# Recognition of an Anaerorhabdus furcosa flavodoxin domain by a minibinder

The target is a flavodoxin domain-containing protein from Anaerorhabdus furcosa. Its site combines a methionine-rich helix with neighboring strands and loops, and is engaged by a three-helix minibinder of 64 residues.

Target sequence: MKQGIVIYGSHYGATEQYAREIAKQTGFECIQFQDIKSLDNYDTIVIGGGHYAGGITGLEKTMQKLPSYPVDLYIYSVGLSSKTKENLEKVNEAVRKIVPEEKVEDSHVFYYRGGMDMKKLSFIHKTMMKMMIGMTKKKPENELTSDDQGVIDLPNKAVDFVDVTQVNDLVRMIKG

Starting binder sequence: MTLKKKIKLVISLFKKIGDDAADYYKKKAEKLLKKLEDMDDDDKEIKNAFLKVLYIYFIEVVFS

The predicted pose of the binder on its target:
């Protein structure tokens, strides 16, 4: 019996957009990692999350809930960095800190580019952003750095590299 | 609101989010709060480090 699920860790949506597109093309269920009750009865599991300095969002927590039997595991991470060889190697290294090679081969690890949608920020994230921008704006103008100006401009700088067709490689591999 | 109170608020917000990435940056903010408890509340270097924690969290986590 083939049962598949896409588990994602995302706040606003690039990772979620990719997860939903994978689920659409495969017929798999699609949930956030926080909503996992049990992964028993699945034989194919896709895990997606944002890549940050400490890891990949939701990856470790999802790995802790894997079934005791072997599953066909696919991992994607999402980030704003370009797809250079060096950046893809960093993604593989981040995965390997959490997931041993016998659980997922390198060919089942993917990287997709993300984006910003300021309109989708939660109240919690809007509060944090307003505080950051407000504190930065209170600096004397002669003490503002280029980094500070980047913070102040952040709401006006839409960056969107999301192209959901990127998932076609992962879906093709699932479908064989 | 003092810098100390602002850092405490952000720590509580990271706790409410509760995912691995939020916990990672929460711990960085907690270290800054601990340093600030031995200093003036308007310490410029700690304020700038705190702002950097927030910025990197948005760039690496929220907008991924």
């Amino acid at each position: 019996m083939k049962q598949g699920i896409v588990i994602y860790g995302s706040h606003y949506g690039a990772t979620e957009q990719y997860a939903r597109e994978i689920a659409k093309q495969t017929g798999f269920e699609c949930i956030q990692f926080q909503d996992i009750k049990s992964l028993d009865n699945y034989d194919t599991i896709v895990i997606g999350g944002g890549h940050y300095a400490g890891g990949i969002t939701g990856l470790e927590k999802t790995m802790q809930k894997l079934p005791s039997y072997p599953v066909d595991l696919y991992i994607y991470s999402v980030g704003l960095s370009s797809k250079t060889k060096e950046n893809l190697e960093k993604v593989n290294e981040a995965v390997r800190k959490i997931v041993p090679e016998e659980k997922v081969e390198d060919s089942h690890v993917f990287y997709y580019r993300g984006g910003m949608d300021m309109k989708k920020l939660s109240f919690i994230h809007k509060t944090m952003m307003k505080m950051m921008i407000g504190m930065t704006k209170k600096k004397p103008e002669n003490e503002l750095t280029s980094d500070d100006q980047g913070v102040i401009d952040l709401p006006n700088k839409a960056v969107d590299f999301v192209d959901v067709t990127q998932v076609n490689d992962l879906v093709r591999m699932i479908k064989g | 609101m003092t810098l100390k109170k602002k850092i405490k608020l952000v720590i509580s917000l990271f706790k409410k989010i509760g995912d691995d990435a939020a916990d990672y940056y929460k711990k960085k903010a907690e270290k800054l709060l601990k340093k600030l408890e031995d200093m003036d509340d308007d310490d410029k270097e700690i304020k700038n480090a705190f702002l950097k924690v927030l910025y990197i969290y948005f760039i690496e986590v929220v907008f991924s």

All structures and binding effects described here are predictions rather than measurements. Each trial modifies the best design so far, called the parent, and is judged against it.

## Trial 1: I17M and D19I

Binder Ile17, in helix 1, rests against target Ile124 and His125, while binder Asp19, in the following loop, hydrogen-bonds to target His11. With I17M and D19I installed, the design is predicted to be a superior binder, and both replacements are carried forward.

Met17 lies against target His125, and Ile19 only grazes target His11, Gln34 and Thr57. Binder Asp20 gains a hydrogen bond to the backbone of target Gly58. The loop may be better seated, though neither replacement can be credited alone.

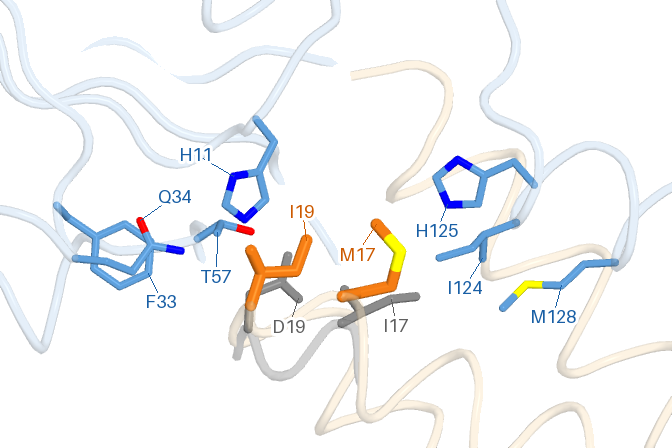
I17M and D19I near target His11, Gln34, Ile124 and His125, with old side chains gray, new ones orange and target residues blue. Only one of the repeated predictions is pictured each time, with dashes for its possible hydrogen bonds; only those that persist from model to model count as bonds in the text.

## Trial 2: G18S and L54K

The backbone of binder loop residue Gly18 hydrogen-bonds to target Gln34, and Leu54, in binder helix 3, touches target Met132. In the model, the G18S/L54K variant looks like a far worse binder than the parent.

No reliable bound structure emerges. Lysine plausibly brings charge into a nonpolar contact, and serine may restrict a turn that needs glycine's flexibility.

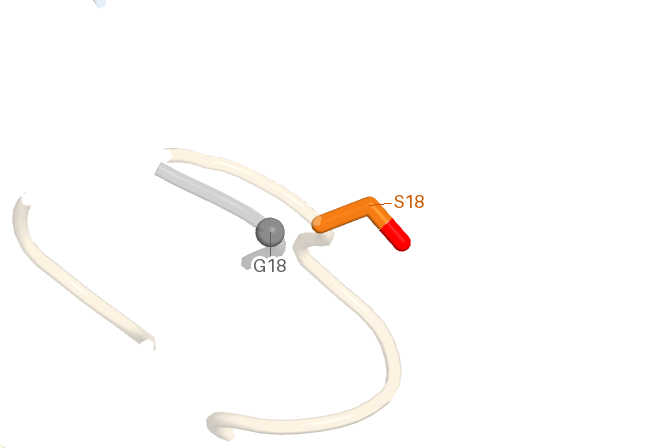
G18S, with no target residue near enough to be drawn.

## Trial 3: K6W and F58R

Lys6, in binder helix 1, lies across target Met131 and Met135, near the like-charged target Lys138. Phe58, in binder helix 3, nestles among target His125, Met128, Met129 and Met132. Carrying K6W and F58R, the binder is severely impaired in predicted binding.

The variant cannot be placed with confidence. Burying arginine among methionines is the likelier cause, although tryptophan's bulk may contribute.

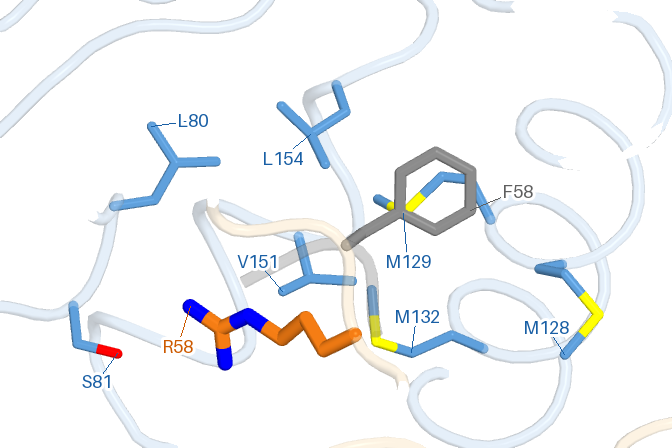
F58R with target Met128, Met129, Met132 and Leu154.

## Trial 4: L51I and E60K

In binder helix 3, Leu51 contacts target Met132 and Met135, while Glu60 leans on target Tyr52 and hydrogen-bonds to the backbone of target Ala53. The computed binding outcome for L51I with E60K is a large loss.

The bound arrangement becomes uncertain. Lysine cannot accept a hydrogen bond as glutamate does, and β-branched isoleucine may fit the helix less well. Either could be responsible.

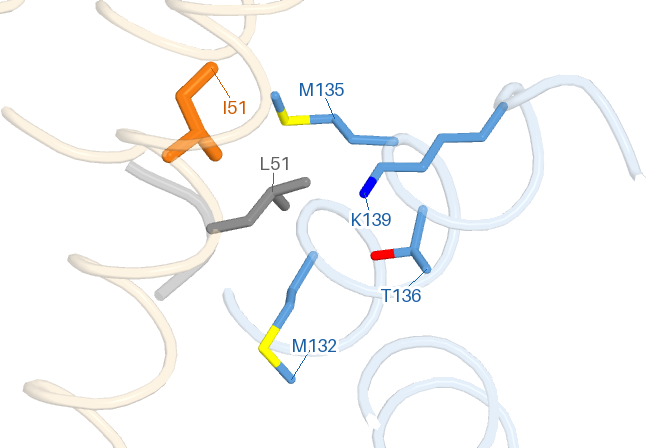
L51I, overlaid on the parent's pose, with target Met132, Met135, Thr136 and Lys139.

## Trial 5: F14Y and Y25W

Phe14, in binder helix 1, touches target Met128, and Tyr25, in binder helix 2, skims target Tyr52 and Ala53. The model suggests that F14Y with Y25W leaves affinity lower than before.

Tyr14 still meets target Met128, while Trp25 only brushes target Ala53. The added hydroxyl may be costly to bury, and the larger ring appears to add no useful packing.

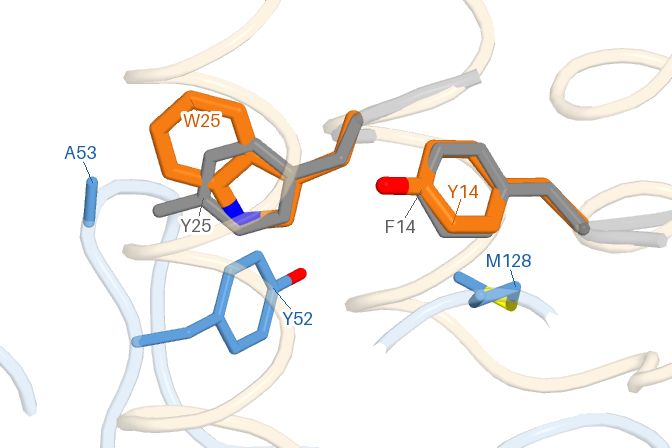
Y25W and F14Y with target Tyr52, Ala53 and Met128.

## Trial 6: K6Y and V10R

Binder Lys6 and Val10, a helical turn apart, both cover target Met131, and Lys6 also reaches target Met135. With K6Y and V10R installed, the design is expected to be a far inferior binder.

Tyr6 keeps the methionine contacts, but Arg10 shifts to target Met128, and binder Leu9 and Phe50 lose target Met131. Arginine probably disturbs this hydrophobic cluster, though its effect is not isolated.

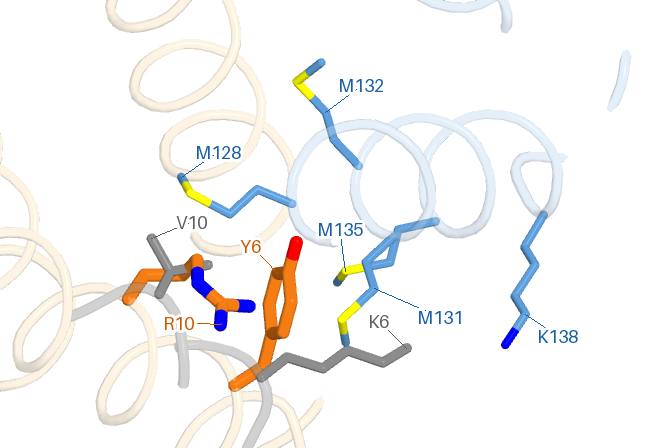
K6Y and V10R with target Met128, Met131, Met135 and Lys138.

## Trial 7: K6Q and K44E

Binder Lys6 sits near target Lys138, whereas Lys44, in binder helix 3, forms a salt bridge with target Glu143. As modelled, the K6Q/K44E variant looks like a worse binder than the parent.

Gln6 retains target Met131 and Met135, but Glu44 loses the bridge and scarcely reaches target Lys139. Losing the ion pair seems to outweigh any relief of repulsion at position 6.

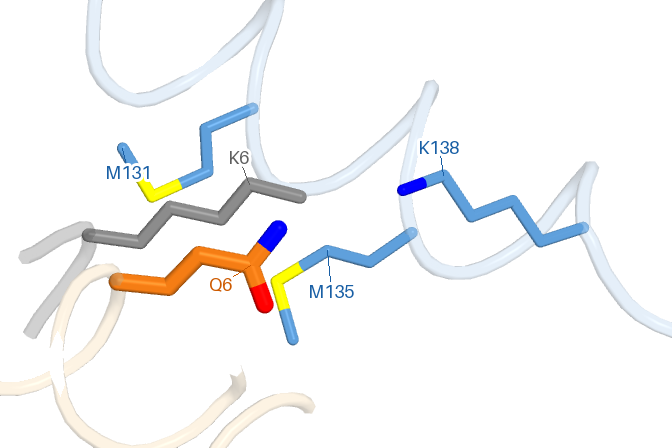
K6Q with target Met131, Met135 and Lys138.

## Trial 8: F14L and Y24F

Binder Phe14 meets target Met128, and Tyr24, in binder helix 2, lies over target Tyr52, Ala53 and Gly54. Carrying F14L and Y24F, the binder is improved in predicted binding. Both join I17M and D19I in the new parent.

Leu14 and Phe24 keep their predecessors' partners, so the contacts do not explain the gain. Leucine may fit the methionine more comfortably, or removing the hydroxyl at position 24 may lower the cost of shedding water.

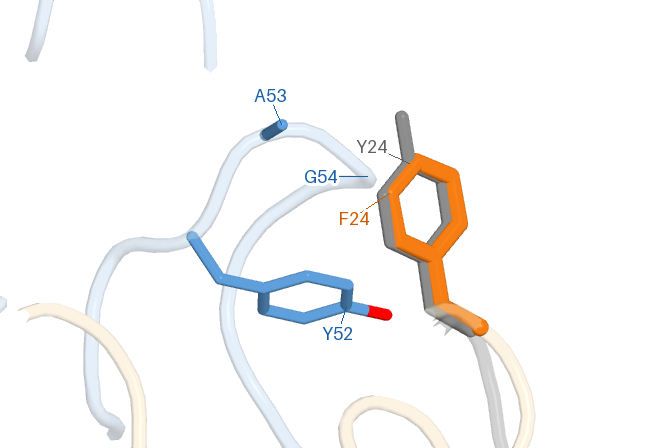
Y24F with target Tyr52, Ala53 and Gly54.

## Trial 9: M17L and Y57L

In this parent, binder Met17 touches target Ile124 and His125, and its backbone hydrogen-bonds to target His11. Tyr57, in binder helix 3, contacts target Met128 and His125, hydrogen-bonding to the latter. The predicted binding outcome for M17L with Y57L is a heavy loss.

No dependable complex is obtained. Leucine cannot reproduce tyrosine's hydrogen bond and is less adaptable than methionine, so the enclosure of target His125 probably suffers.

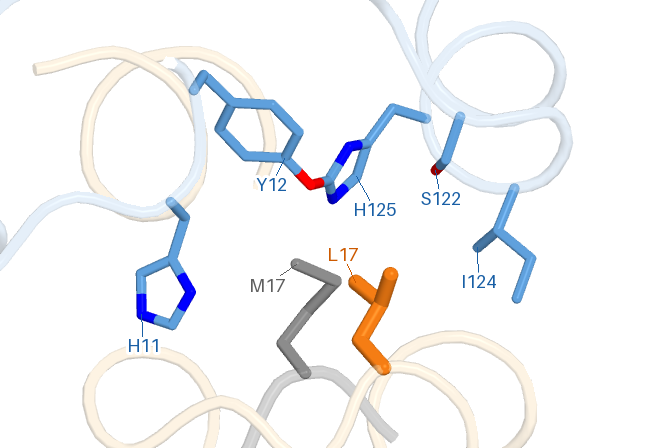
M17L with target His11, Tyr12, Ile124 and His125.

## Trial 10: Y55W and S64K

Tyr55, in binder helix 3, covers target Val151 and Leu154. The binder's terminal Ser64 touches target Val78 and hydrogen-bonds through its backbone to target Thr15. The model suggests that Y55W with S64K leaves affinity much lower.

Trp55 adds target Met132, and Lys64 reaches target Gly50, His51 and Gly79, hydrogen-bonding to the His51 backbone. However, binder Asp20 and Phe63 lose their hydrogen bonds to the target backbone, and binder Ile59 leaves target Leu80. The larger side chains may gain contacts by unseating the rest of the binder.

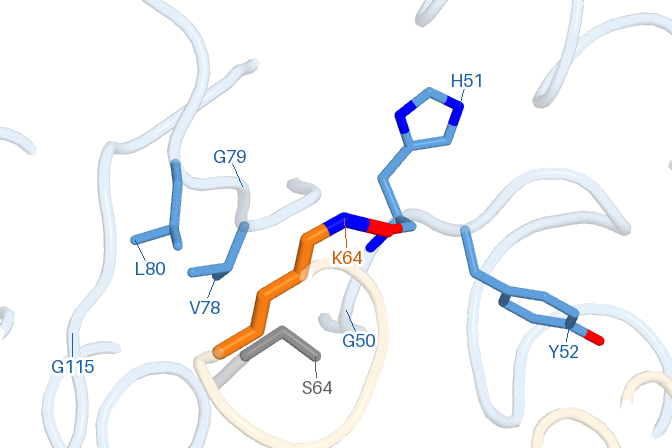
S64K with target Gly50, His51, Val78 and Gly79.

## Trial 11: K6R and K44H

Binder Lys6 spans target Met131 and Met135, and binder Lys44 pairs with target Glu143. With K6R and K44H installed, the design is computed to be a greatly inferior binder.

Arg6 retains only target Met131, which binder Leu9 and Val10 no longer touch, and His44 merely grazes target Glu143. A mostly neutral histidine is probably a poor substitute in the ion pair, and helix 1 appears to loosen.

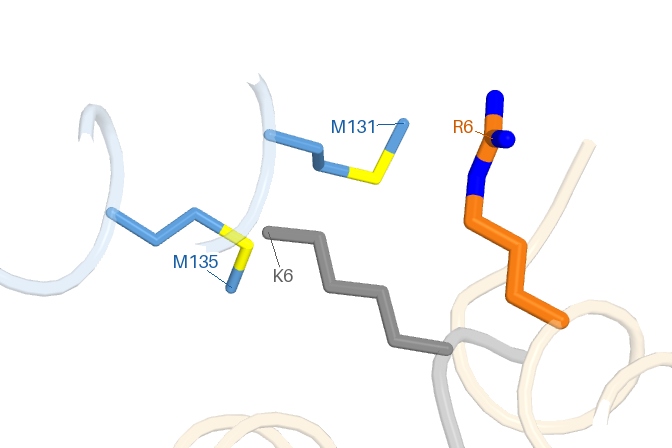
K6R with target Met131 and Met135.

## Trial 12: F50Y and F58H

In binder helix 3, Phe50 covers target Met131 and Met135, while Phe58 occupies the patch around target Met129 and Met132. The F50Y/F58H variant looks, by prediction, like a much worse binder than the parent.

Its position on the target is unresolved. Both rings become more polar, which suggests that aromaticity alone does not satisfy this surface.

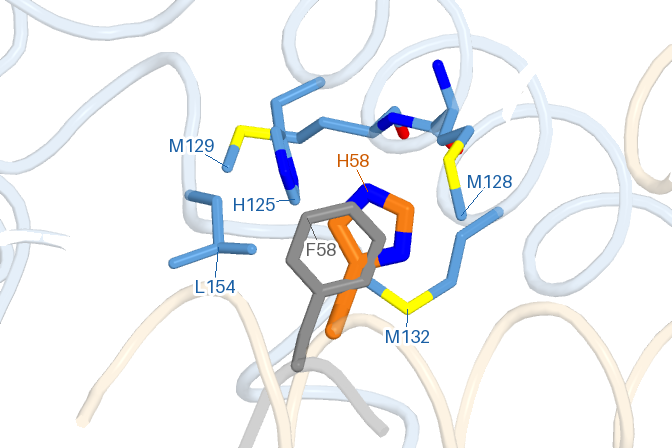
F58H with target His125, Met128, Met129 and Met132.

## Trial 13: D20E and L54W

Asp20, in binder helix 2, forms a salt bridge with target Lys61 and hydrogen-bonds to the backbone of target Gly58. Binder Leu54 touches target Met132. Carrying D20E and L54W, the binder is greatly impaired in modelled binding.

Glu20 keeps the hydrogen bond but loses the bridge. Trp54 spreads across target Met128, Met131, Met132 and Met135, while binder Lys6 and Val10 lose target Met131. The indole may crowd out helix 1, and the longer acid may misplace its charge.

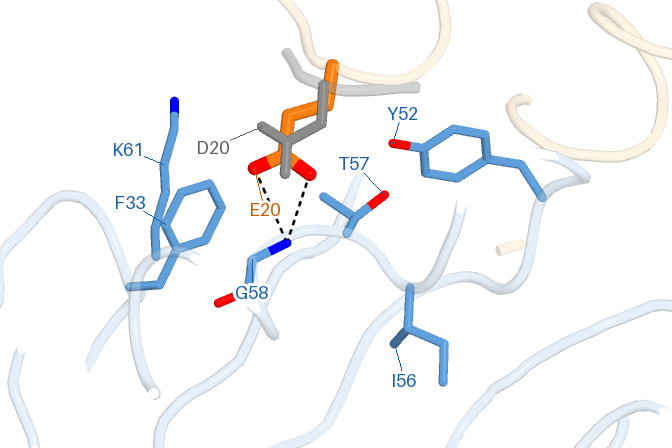
D20E with target Tyr52, Thr57, Gly58 and Lys61.

## Trial 14: F58D and V61I

Binder Phe58 sits among the target's methionines, and Val61, further along the same binder helix, lightly touches target Tyr52. The expected binding outcome for F58D with V61I is a large loss.

No trustworthy bound structure results. Exchanging a nonpolar ring for a small carboxylate is probably more disruptive than the conservative change at position 61.

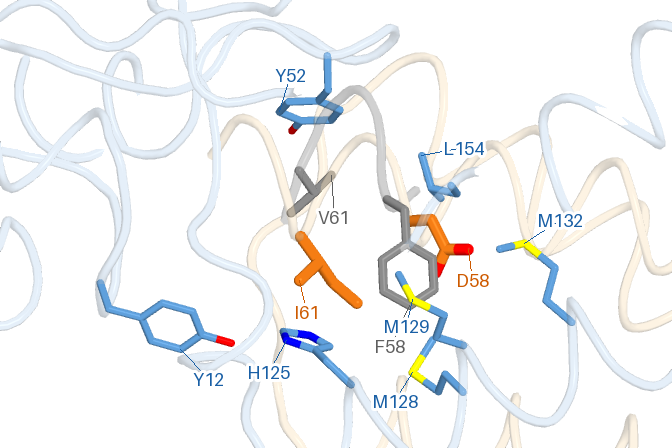
F58D and V61I, overlaid on the parent's pose, with target Tyr52, His125, Met129 and Met132.

## Trial 15: I19D and F63Y

Binder Ile19 brushes target His11 and Gln34. Phe63, ending binder helix 3, contacts target Leu80, Met116, Met118 and Leu154 and shares a backbone hydrogen bond with target Gly115. The model suggests that I19D with F63Y leaves affinity about where it was, and the parent is retained.

Asp19 rests on target His11. Tyr63 keeps the backbone bond but trades target Met118 and Leu154 for Gly115 and Val159. Since I19D restores the starting residue, Ile19 may matter little, although the two effects could also cancel.

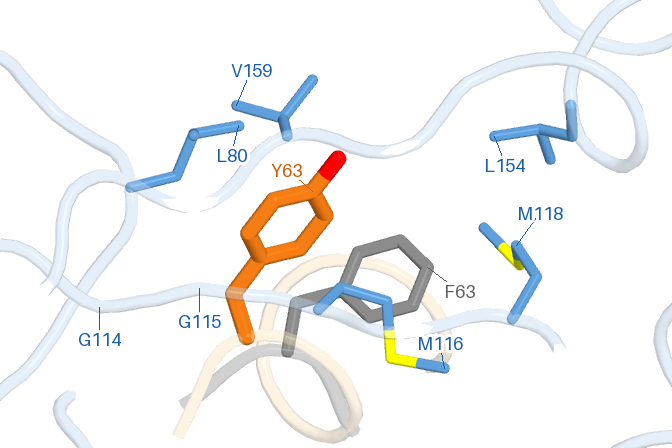
F63Y with target Leu80, Gly115, Met116 and Val159.

## Trial 16: L13K and V62Q

Leu13, in binder helix 1, contacts target Ile124 and Met128, and Val62, in binder helix 3, meets target His125. With L13K and V62Q installed, the design is predicted to be a far inferior binder.

Lys13 keeps only target Met128, and Gln62 makes glancing contact with target Tyr12, Met116 and His125. Binder Lys6 and Leu9 also lose packing. Polar side chains seem unable to sustain the close fit here.

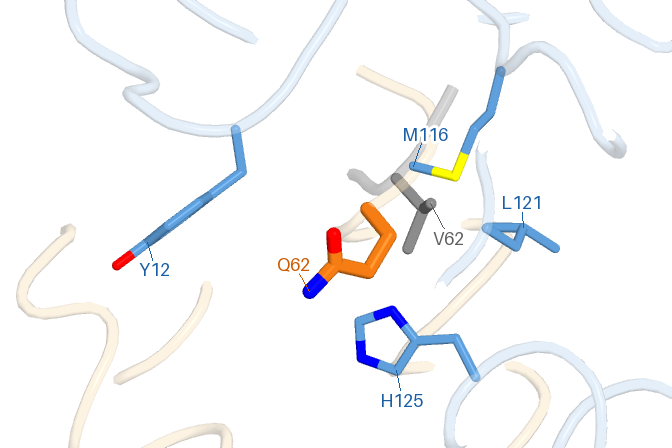
V62Q with target Tyr12, Met116, Leu121 and His125.

## The design carrying F14L, I17M, D19I and Y24F

The best design overall comes from trial 8 and is predicted to bind far better than the starting binder, with a confidently modelled interface.

Final binder sequence: MTLKKKIKLVISLLKKMGIDAADFYKKKAEKLLKKLEDMDDDDKEIKNAFLKVLYIYFIEVVFS

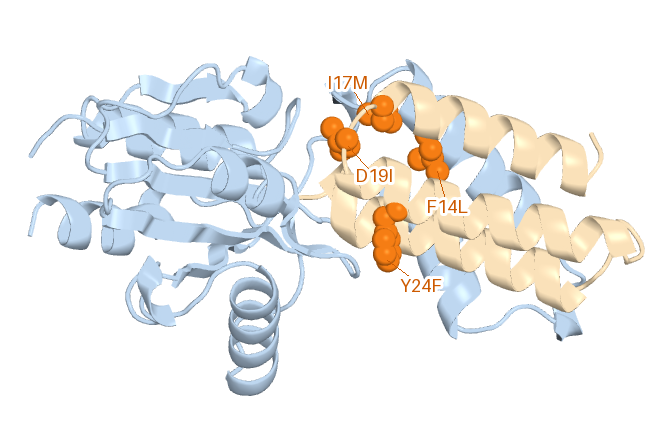
The whole final complex, with the target pale blue, the binder pale orange and side chains that differ from the start as orange spheres.

## What the target asks of a binder

The predictions favor a closely fitted, nonpolar face against the target's methionine-rich helix, supplied by binder Leu9, Val10, Leu13, Leu14, Phe50, Leu51, Leu54 and Phe58. Every variant with a polar or charged residue at position 58 fares badly, although replacements come in pairs throughout, so individual roles remain inferences.

Around this core, the favored design sets flexible Met17 and hydrogen-bonding Tyr57 against target His125, Phe24 over target Tyr52, and an aromatic ring at position 63 beside target Met116. Its charges have specific partners: binder Asp20 with target Lys61, binder Lys44 with target Glu143, and binder Glu60 with the backbone of target Ala53.

The predictions disfavor adding polarity to the core, breaking those pairings, or enlarging residues such as binder Leu54 and Ser64. Added bulk can create local contacts while displacing others, so the preferred side chain is one that fits without unseating its neighbors.